Target, the flagellar assembly factor FliW from Bacillaceae: MIIHTKFEETIEVDEKDIIHFEQGLPGFEDEKNFVLIPMEGTPFSTLQSVSTRELAFFTTNPFLFFKEYDFEIIKSVQEYLRIKDVSDVMIQVILTIHEPLEKSTANLQAPLVINYKENLAKQVVLLDTTYGTRHELNESNLMGQEG

Starting antibody Fv: VH: EVQLVESGGGLVQPGGSLRLSCAASGFTFSSYAMNWVRQAPGKGLEWVGEIRSKFNSYTTHYAESVKGRFTISRDDSKNSLYLQMNSLKTEDTAVYYCARDAYSNNDANAKGQHEMPWGQGTTVTVSS VL: DIVMTQTPLSLSVTPGQPASISCKSSQSFEGRISSMYINWVLQKPGQSPQRLIYELSKRDSGVPDRFSGSGSGTDFTLKISRVEAEDVGVYYCMQPWKHWTFGQGTKLEIK

Structure prediction before any mutation:
């Protein structure tokens, strides 16, 4: 199928690669279908709405930047997303892009949890965490100097 | 294809210094975190430390057993990883391996970059 | 730091028979994303280490399907359904979450 993207005119996607957000995203609850489009040669992707060309989010694999990033996927979310094996889970986080690029921030408090085998996803707000919504990509404080 | 080649091992006295090198080829070296791992004779694998990619400002981390004595550095223009070992002890005697992290900061989609290559190792002997 | 404890440390197996290696972590990974990083590494005699299993249960390219990884919480297992002569070596469980941590290794030998 062919979709119109925010950053390119059109792309062809396999319908089986469409990721379904049953509850949409916070603030975009009516937007339920997205594709994850890698940006070649960078650690970034866009999460592009299938139905709304102007709606896309910059995302990344947070483990590339924040080695100690970790959280619990509670049982109700596991059941909702039909997660049977942790190895079927892909994690993405939404970015806020700033100039210079190193000042861009990641929302570590609300990861996108994706069962890529079932193509089901949810943005999960972590409740009992010290993670915030604006962690700078060049910041190393989570890693510490103690190793 | 992807290759990591360690060099610089040898015999050294306790209290001495030695610098190991790891030459990388077949991949975009600047995009990967790199690790040093050692194996004492007849023993298991022990992580020594890491150096992160340019996306993480080249930060380094070390095992407690070597912290303050060993320094990891890299030169992305030469595709080279280094381990400077100072104040060497007999318990530092081991084969030293360089190993690449499995994920690249240059690839937003990690699907195709799950390899974790290791070098052949270089032997350091610390003895009087 | 996370401690990874393997059992047994040595295993002697008749060719064609199954083998199982256990790895226990000092922290629970139950429901945690970090559990997807549990790896298994093989070091064959005279060779460098080589990863077999990544992300708990996924085989690296070229690894035979007789190798399987599983586990949850603190308990992880590598199984070989039918041991062959080429499988000899030392097997390590490994986690890279904070920094790389290895189990003690399990030496697999052929009877």
């Amino acid at each position: 199928m062919i979709i119109h993207t925010k950053f390119e005119e059109t792309i062809e996607v396999d319908e089986k690669d469409i990721i379904h957000f049953e509850q949409g995203l916070p603030g975009f609850e009516d937007e339920k279908n997205f594709v994850l489009i890698p940006m070649e040669g960078t650690p970034f992707s866009t999460l592009q709405s299938v139905s709304t060309r102007e709606l896309a989010f910059f995302t990344t694999n947070p483990f590339l930047f924040f080695k100690e990033y970790d959280f619990e996927i509670i049982k109700s979310v596991q059941e909702y997303l039909r997660i049977k094996d942790v190895s079927d889970v892909m994690i993405q986080v939404i970015l806020t892009i700033h100039e210079p690029l190193e000042k861009s921030t990641a929302n570590l408090q609300a990861p996108l949890v994706i069962n890529y085998k079932e193509n089901l996803a949810k943005q999960v707000v972590l409740l009992d965490t010290t993670y915030g919504t604006r962690h700078e990509l060049n910041e190393s404080n989570l890693m510490g100097q103690e190793g | 294809e992807v290759q990591l080649v360690e060099s610089g091992g040898g015999l050294v006295q306790p209290g001495g210094s030695l610098r190991l090198s790891c030459a990388a080829s077949g991949f975009t070296f600047s995009s990967y975190a790199m690790n040093w791992v050692r194996q004492a004779p007849g023993k298991g694998l022990e992580w020594v430390g890491e150096i992160r990619s340019k996306f993480n400002s080249y930060t380094t981390h070390y095992a407690e057993s070597v912290k303050g004595r060993f320094t990891i550095s890299r030169d992305d223009s030469k595709n080279s990883l280094y381990l400077q070992m100072n104040s060497l002890k007999t318990e530092d005697t081991a084969v030293y391996y360089c190993a690449r992290d499995a994920y690249s900061n240059n690839d937003a989609n990690a699907k195709g970059q799950h390899e974790m290559p290791w070098g052949q190792g270089t032997t350091v002997t610390v003895s009087s | 730091d996370i401690v990874m404890t393997q059992t047994p440390l040595s295993l002697s197996v008749t060719p064609g028979q199954p083998a199982s290696i256990s790895c226990k972590s000092s922290q629970s990974f139950e429901g945690r994303i970090s559990s997807m990083y549990i790896n298994w590494v093989l070091q064959k005699p005279g060779q460098s280490p080589q990863r077999l299993i990544y992300e708990l249960s996924k085989r690296d390219s070229g690894v035979p399907d007789r190798f399987s990884g599983s586990g949850s919480g603190t308990d992880f297992t590598l199984k070989i359904s039918r041991v062959e002569a080429e499988d000899v070596g030392v097997y390590y469980c490994m986690q890279p979450w904070k920094h790389w941590t290895f189990g003690q290794g399990t030496k697999l030998e052929i009877k």

Binder residues carry the prefix VH or VL, and all others belong to FliW. Numbering is sequential along each chain. Every structure and every effect on binding described here is computed rather than measured.

The site centers on FliW's stretch from Phe63 to Ile73. In the starting model, CDR-L1 pairs its backbone with Phe71 and Ile73 and sets VL Ile33 into a hydrophobic pocket lined by those residues, Phe63 and Ile91. The heavy chain meets a neighboring patch at Pro43, Leu64 and Phe65.

## Round 1: VH 50 and VL 33

What happens with VH Glu50Ser and VL Ile33Leu?

The pair is disfavored by the calculation, so the starting design stays. VH Glu50 forms a salt bridge with Lys67, which serine cannot make, and leucine changes the branching of the side chain in the pocket. Either could matter, but the variant cannot be placed reliably, so its contacts are unknown.

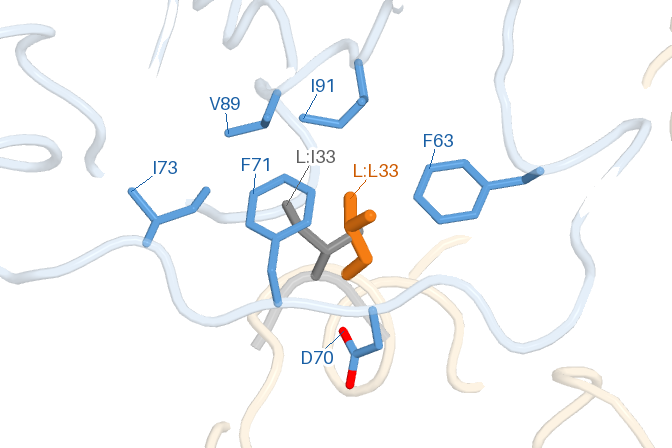
VL Ile33Leu is overlaid on the earlier pose near Phe63, Phe71 and Ile91, with the old side chain gray, the new one orange and FliW residues blue. Throughout, dashed lines are the polar contacts of just the one model drawn; the description keeps to bonds found in a majority of the models.

## Round 2: VH 105 and VL 33

How do VH Asn105Phe and VL Ile33Val fare together?

They are predicted to strengthen binding greatly, and both are carried forward. Where VH Asn105 only grazes Thr42, Pro43 and Leu64, phenylalanine rests against Pro43, Leu64 and Phe65, a nonpolar surface suited to its ring. VL Val33 keeps the pocket contacts and backbone hydrogen bonds and also lies against Asp70. Elsewhere, CDR-H3 gains contact with Pro38 and Asn61. The aromatic packing is a plausible cause, though neither substitution is tested alone.

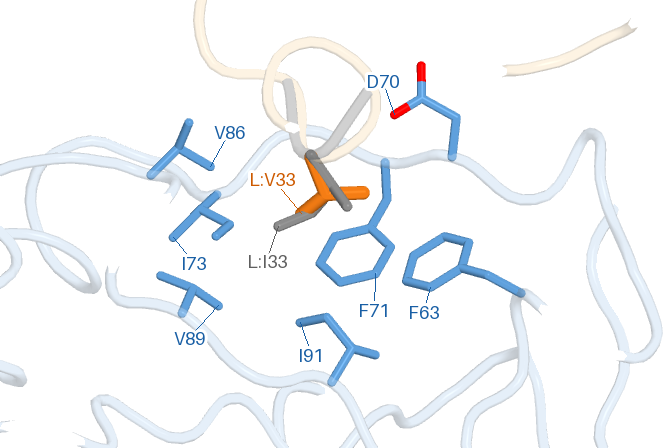
VL Ile33Val is shown among Phe63, Phe71, Ile73 and Ile91.

## Round 3: VH 53, VH 106 and VL 37

What follows from VH Ser53Val, VH Asn106Phe and VL Tyr37Phe?

Computed binding goes up, making this the best design so far. VH Phe106 extends the asparagine's contact with Gly41 along to Thr42 and Pro43. VL Phe37 still meets Phe63 without the hydroxyl, and VH 53 has no lasting contact in either form. Other heavy-chain contacts shift, with Glu102 and Ser45 gained and Pro38 and Asn61 among those lost. Wider coverage of the Gly41 loop may help, but the credit cannot be divided.

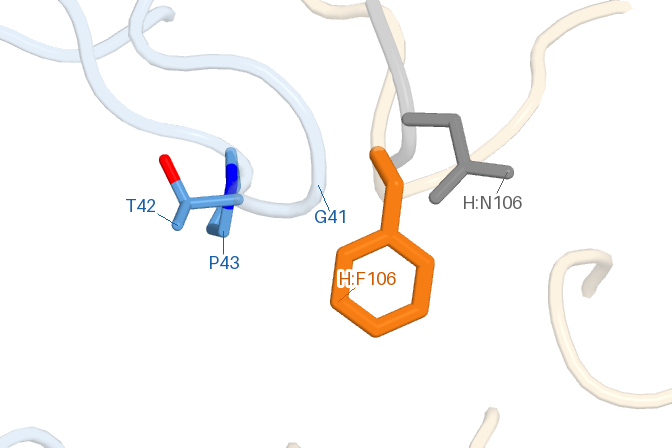
VH Asn106Phe appears beside Gly41, Thr42 and Pro43.

## Round 4: VL 31

What does VL Gly31Phe do on its own?

It comes out behind in the prediction and is dropped. The backbone hydrogen bond with Ile73 survives and the ring reaches Gln78, but VL Ser57 loses Asp85 and VL Lys58 loses Ser87. Making room for a bulky side chain may shift the light chain.

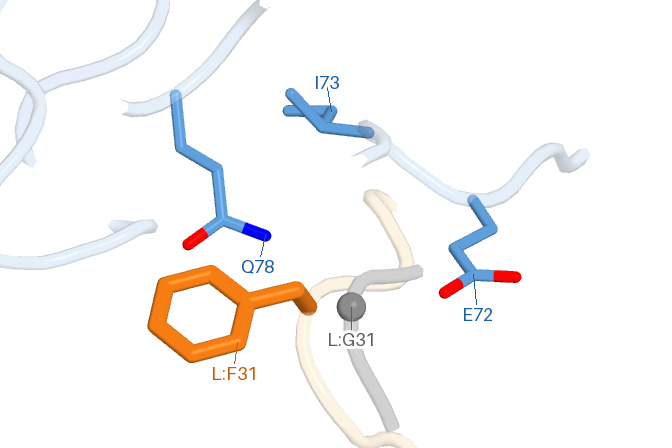
VL Gly31Phe is drawn with Glu72, Ile73 and Gln78.

## Round 5: VH 109 and VL 31

How does the design respond to VH Asn109Pro with VL Gly31Tyr?

It is much less likely to bind, by the model, and neither substitution is kept. VH Asn109 hydrogen-bonds to Ser45 and Gln92, whereas proline, lacking the side-chain amide, only brushes Met90 and Gln92. Its neighbor VH Ala108 leaves Pro43. VL Tyr31 keeps the bond to Ile73 and reaches Gln78, as phenylalanine does. Both changes may contribute.

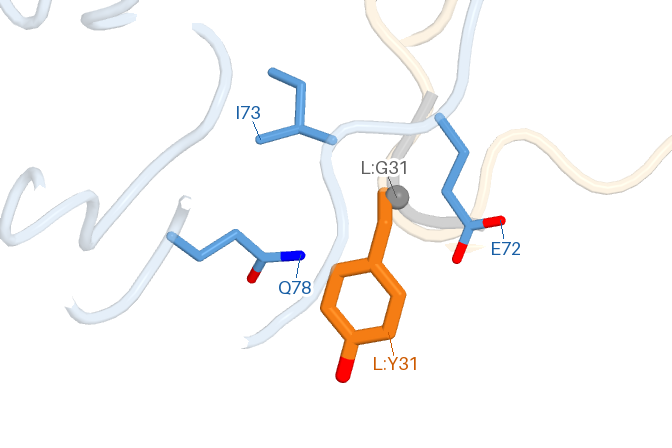
VL Gly31Tyr is shown near Glu72, Ile73 and Gln78.

## Round 6: VH 55, VH 106 and VL 34

Where do VH Phe55Tyr, VH Phe106Val and VL Ser34Asn lead?

Computed binding goes down sharply, and the set is discarded. VH Tyr55 keeps Phe65 but trades Glu102 for Pro43. VH Val106 reaches only Gly41, giving up Thr42 and Pro43. VL Asn34 preserves serine's contacts with Asp70, although VL Val33 loses its hydrogen bond there and CDR-L2 loosens at Asp85 and Ser87. The cost may be spread over both chains.

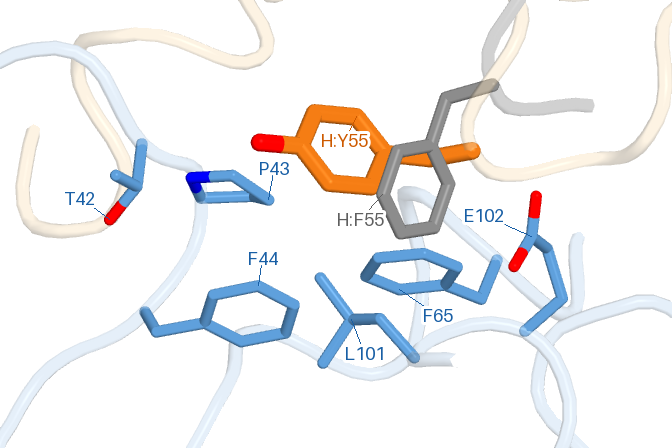
VH Phe55Tyr appears with Pro43, Phe44, Phe65 and Glu102.

## Round 7: VH 111

What is the effect of VH Lys111Gly?

This substitution is predicted to weaken binding and is not kept. The lysine lies against Met90 and Tyr116, while glycine makes no lasting contact. VH Ala108 also loses Pro43, and VL Ser57 loses Asp85. Lysine's long hydrocarbon stem probably serves as a packing surface, and glycine may also make the loop more mobile.

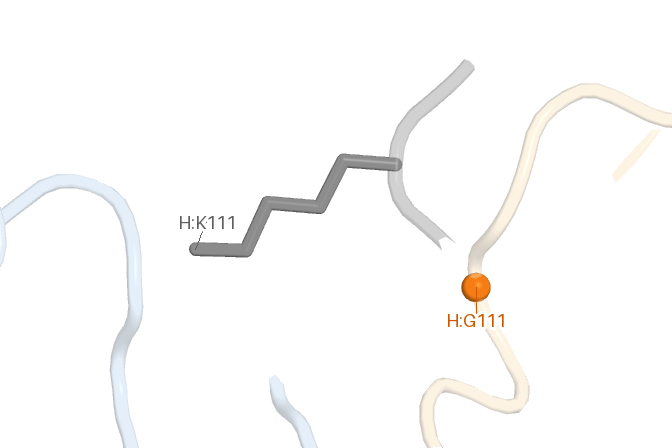
VH Lys111Gly is shown with the old binder overlaid on the new pose and no FliW residue near enough to draw.

## Round 8: VL 33, VL 37 and VL 97

How do VL Val33Ile, VL Phe37Leu and VL Trp97Gln compare with the best design so far?

The calculation disfavors them, so the round 3 design stands. VL Ile33 fills the same pocket but lacks the backbone hydrogen bond to Asp70. VL Leu37 no longer holds Phe63. VL Gln97 keeps the bond to Tyr69's backbone, yet loses tryptophan's bond to Lys67 and its packing against Glu68 and Asp70. Removing the broad aromatic surfaces is a likely, though unisolated, cause.

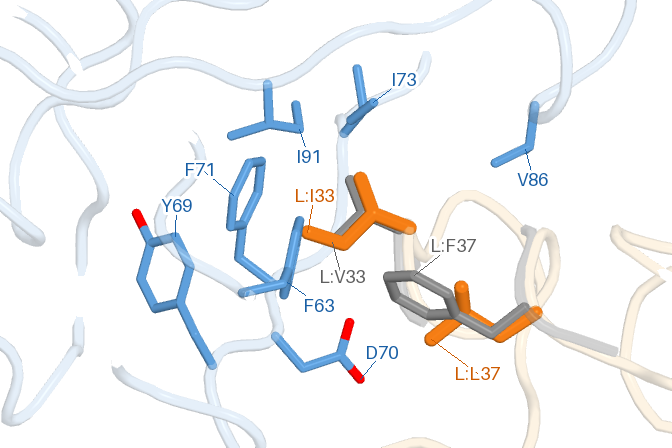
VL Val33Ile and VL Phe37Leu are drawn with Phe63, Asp70, Phe71 and Ile91.

## Round 9: VH 59

What does the model make of VH Thr59Ile?

Computed binding is about the same, and threonine stays. It has no lasting contact with FliW, and isoleucine merely skims Ser140 and Asn141, which suggests a position at the margin of the interface.

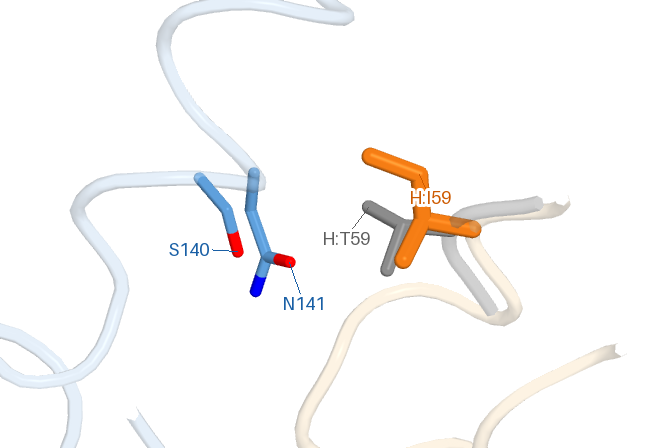
VH Thr59Ile appears beside Ser140 and Asn141.

## Round 10: VL 96

What comes of VL Pro96Thr?

It comes out ahead in the prediction and joins the best design so far. Neither residue contacts FliW steadily, so direct contacts do not explain the gain. Elsewhere, VH Phe55 gains Leu137 and VH Tyr103 gains Phe63 and Leu64, while VH Phe106 leaves Pro43 and VL Val33 loses its hydrogen bond to Asp70. Replacing the rigid proline may let neighboring loops settle differently.

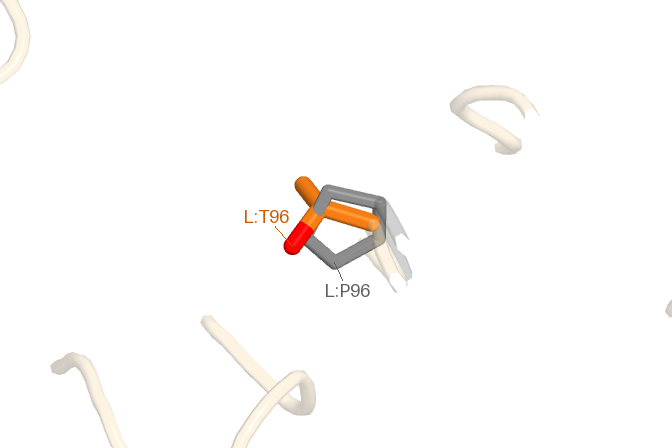
VL Pro96Thr is shown with no FliW residue close enough to draw.

## Round 11: VL 34, VL 35 and VL 37

What happens when VL Ser34Gly, VL Ser35Asp and VL Phe37Ala are combined?

They are strongly disfavored by the calculation and are set aside. With no dependable model of the complex, only the old contacts offer clues. Glycine removes the VL Ser34 hydroxyl that bonds to Asp70, and alanine removes the ring that meets Phe63. Aspartate adds a charge where VL Ser35 grazes the nonpolar Val86.

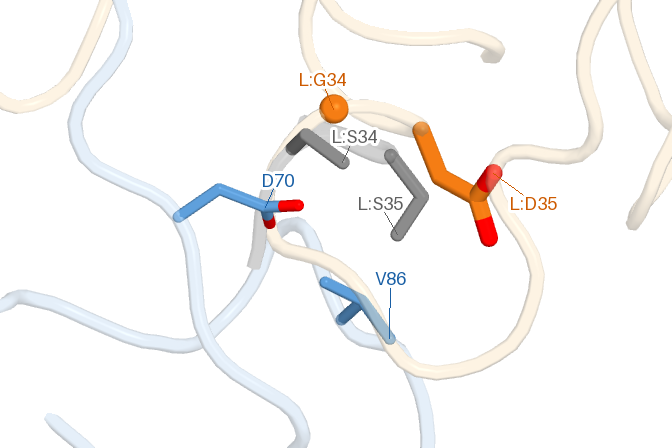
VL Ser34Gly and VL Ser35Asp are drawn with Asp70 and Val86.

## Round 12: VL 31 and VL 33

How does VL Gly31Leu fare alongside VL Val33Pro?

The pair is predicted to weaken binding greatly and is dropped. VL Leu31 keeps the backbone bond with Ile73. VL Pro33 still occupies the pocket, but proline has no backbone NH to donate, and the pairing with Phe71 disappears. VH Tyr103 also leaves Phe63 and Leu64. The broken pairing probably matters, though the added bulk at VL 31 may share the blame.

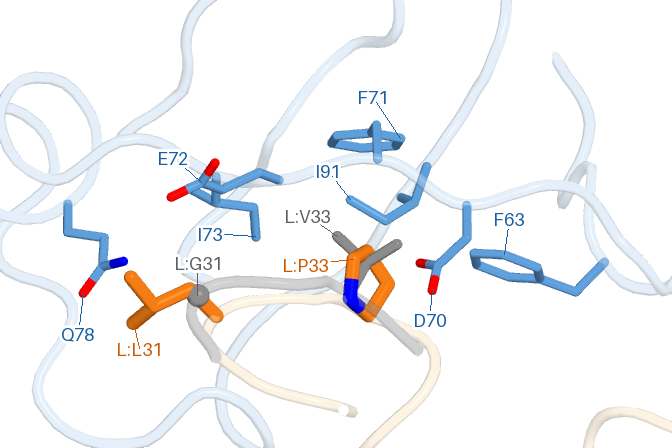
VL Val33Pro and VL Gly31Leu appear with Phe63, Phe71, Ile73 and Gln78.

## Round 13: VL 31

What does VL Gly31Phe do now that VL Thr96 is in place?

It falls far behind in the prediction, and glycine stays. The ring again reaches Gln78 with the Ile73 bond intact, while VL Arg32 gains Glu72 and VL Val33 regains its bond to Asp70. These contacts do not explain the drop. Perhaps the loop needs a backbone shape that glycine adopts most easily.

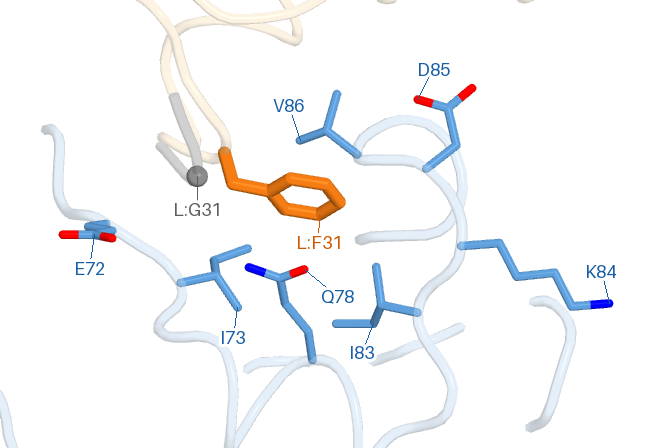
VL Gly31Phe is shown with Glu72, Ile73, Gln78 and the stretch from Ile83 to Val86.

## Round 14: VH 109 and VL 33

What results from VH Asn109Ile and VL Val33Tyr?

By the model, this variant is much less likely to bind, and it is not kept. Its position on FliW is too uncertain to assign contacts. Beforehand, VH Asn109 rests against Pro38 and VL Val33 sits in the pocket. Tyrosine may be too large for that space, but its effect cannot be separated from that of VH Ile109.

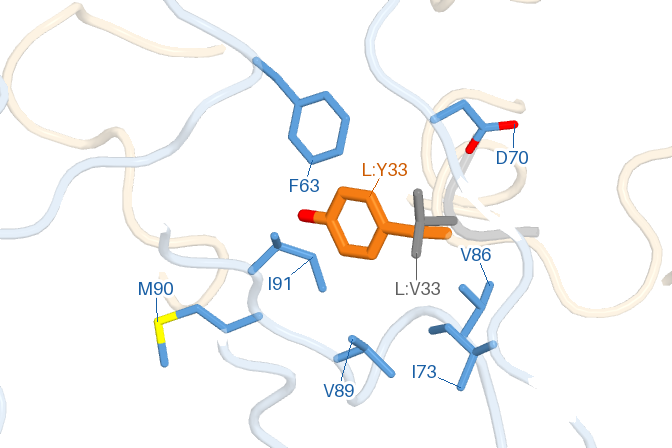
VL Val33Tyr is drawn among Phe63, Ile73, Val89 and Ile91.

## Round 15: VL 33 and VL 99

Where does VL Val33Pro lead when paired with VL His99Gly?

Computed binding goes down steeply, and both are discarded. No trustworthy arrangement of the complex emerges. VL His99 has no lasting FliW contact, so suspicion falls on proline disrupting valine's backbone pairing with Phe71, although glycine could also unsettle CDR-L3.

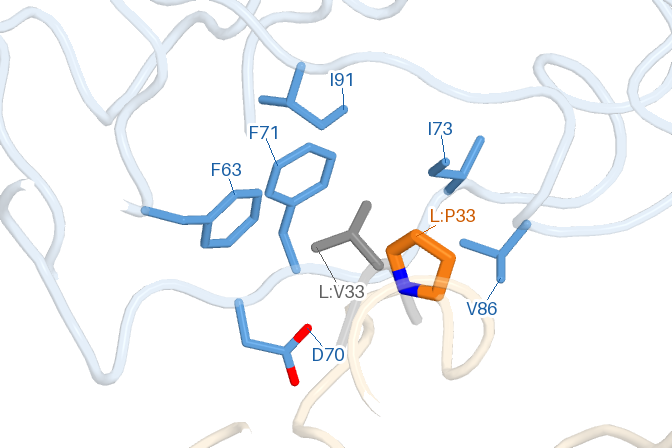
VL Val33Pro is overlaid on the earlier pose beside Phe63, Phe71, Ile73 and Ile91.

## Round 16: VH 56 and VL 34

How do VH Asn56Arg and VL Ser34Asp affect the design?

The calculation strongly disfavors them, and neither is adopted. The variant's contacts cannot be read with confidence. VL Ser34 hydrogen-bonds to Asp70, so an aspartate there would plausibly be repelled. VH Asn56 only brushes Leu64 and Phe65, nonpolar neighbors that may not suit a large charged arginine.

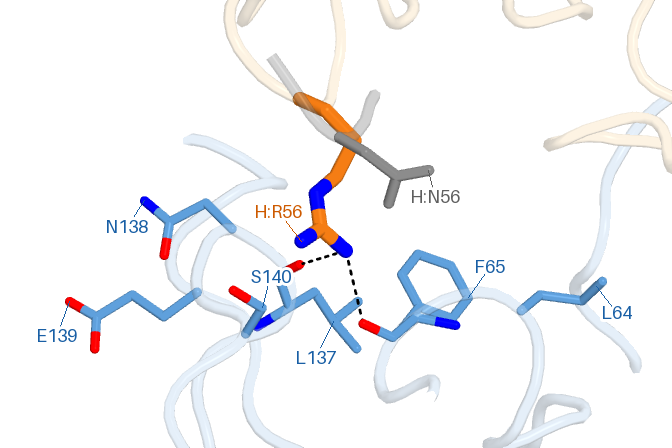
VH Asn56Arg appears near Leu64, Phe65, Leu137 and Glu139.

## The overall best design

The round 10 design is the overall best: VH: EVQLVESGGGLVQPGGSLRLSCAASGFTFSSYAMNWVRQAPGKGLEWVGEIRVKFNSYTTHYAESVKGRFTISRDDSKNSLYLQMNSLKTEDTAVYYCARDAYSFFDANAKGQHEMPWGQGTTVTVSS VL: DIVMTQTPLSLSVTPGQPASISCKSSQSFEGRVSSMFINWVLQKPGQSPQRLIYELSKRDSGVPDRFSGSGSGTDFTLKISRVEAEDVGVYYCMQTWKHWTFGQGTKLEIK

It carries VH Ser53Val, VH Asn105Phe, VH Asn106Phe, VL Ile33Val, VL Tyr37Phe and VL Pro96Thr. It is predicted to bind far better than the starting design, with a confidently modelled interface.

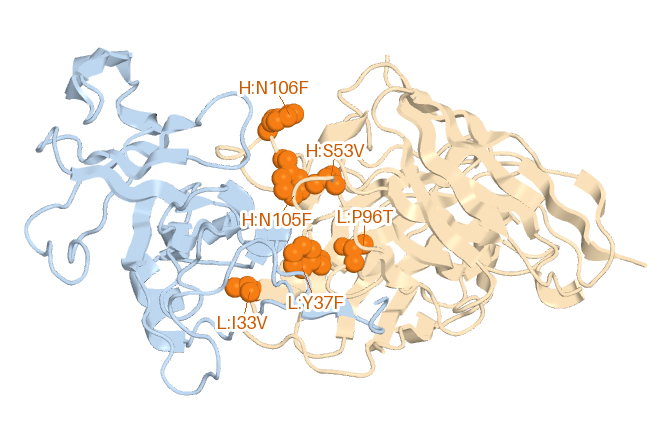
The whole final complex shows FliW in pale blue and the binder in pale orange, with side chains that differ from the start as orange spheres.

## What FliW wants from a binder

The predictions favor a CDR-L1 that pairs its backbone with Phe71 and Ile73, with glycine at VL 31, a compact hydrophobic valine at VL 33, and a small, neutral hydrogen-bond donor at VL 34 facing Asp70. Aromatic rings flank this anchor, VL Phe37 against Phe63 and VL Trp97 against Glu68 and Asp70. Threonine is preferred to proline at VL 96, apparently indirectly.

On the heavy chain, they favor aromatic side chains at VH 55, VH 103, VH 105 and VH 106, covering Gly41, Pro43 and Phe63 through Phe65, and a long side chain at VH 111 reaching Tyr116. Several of these preferences rest on modelled contacts or combined substitutions, so they are less certain than those tested alone.

The predictions argue against bulk at VL 31 and glycine at VH 111. From combined substitutions, they also caution against proline or tyrosine at VL 33, negative charge near Asp70, replacing VH Asn109 with proline or isoleucine, and trimming the aromatic rings that meet FliW.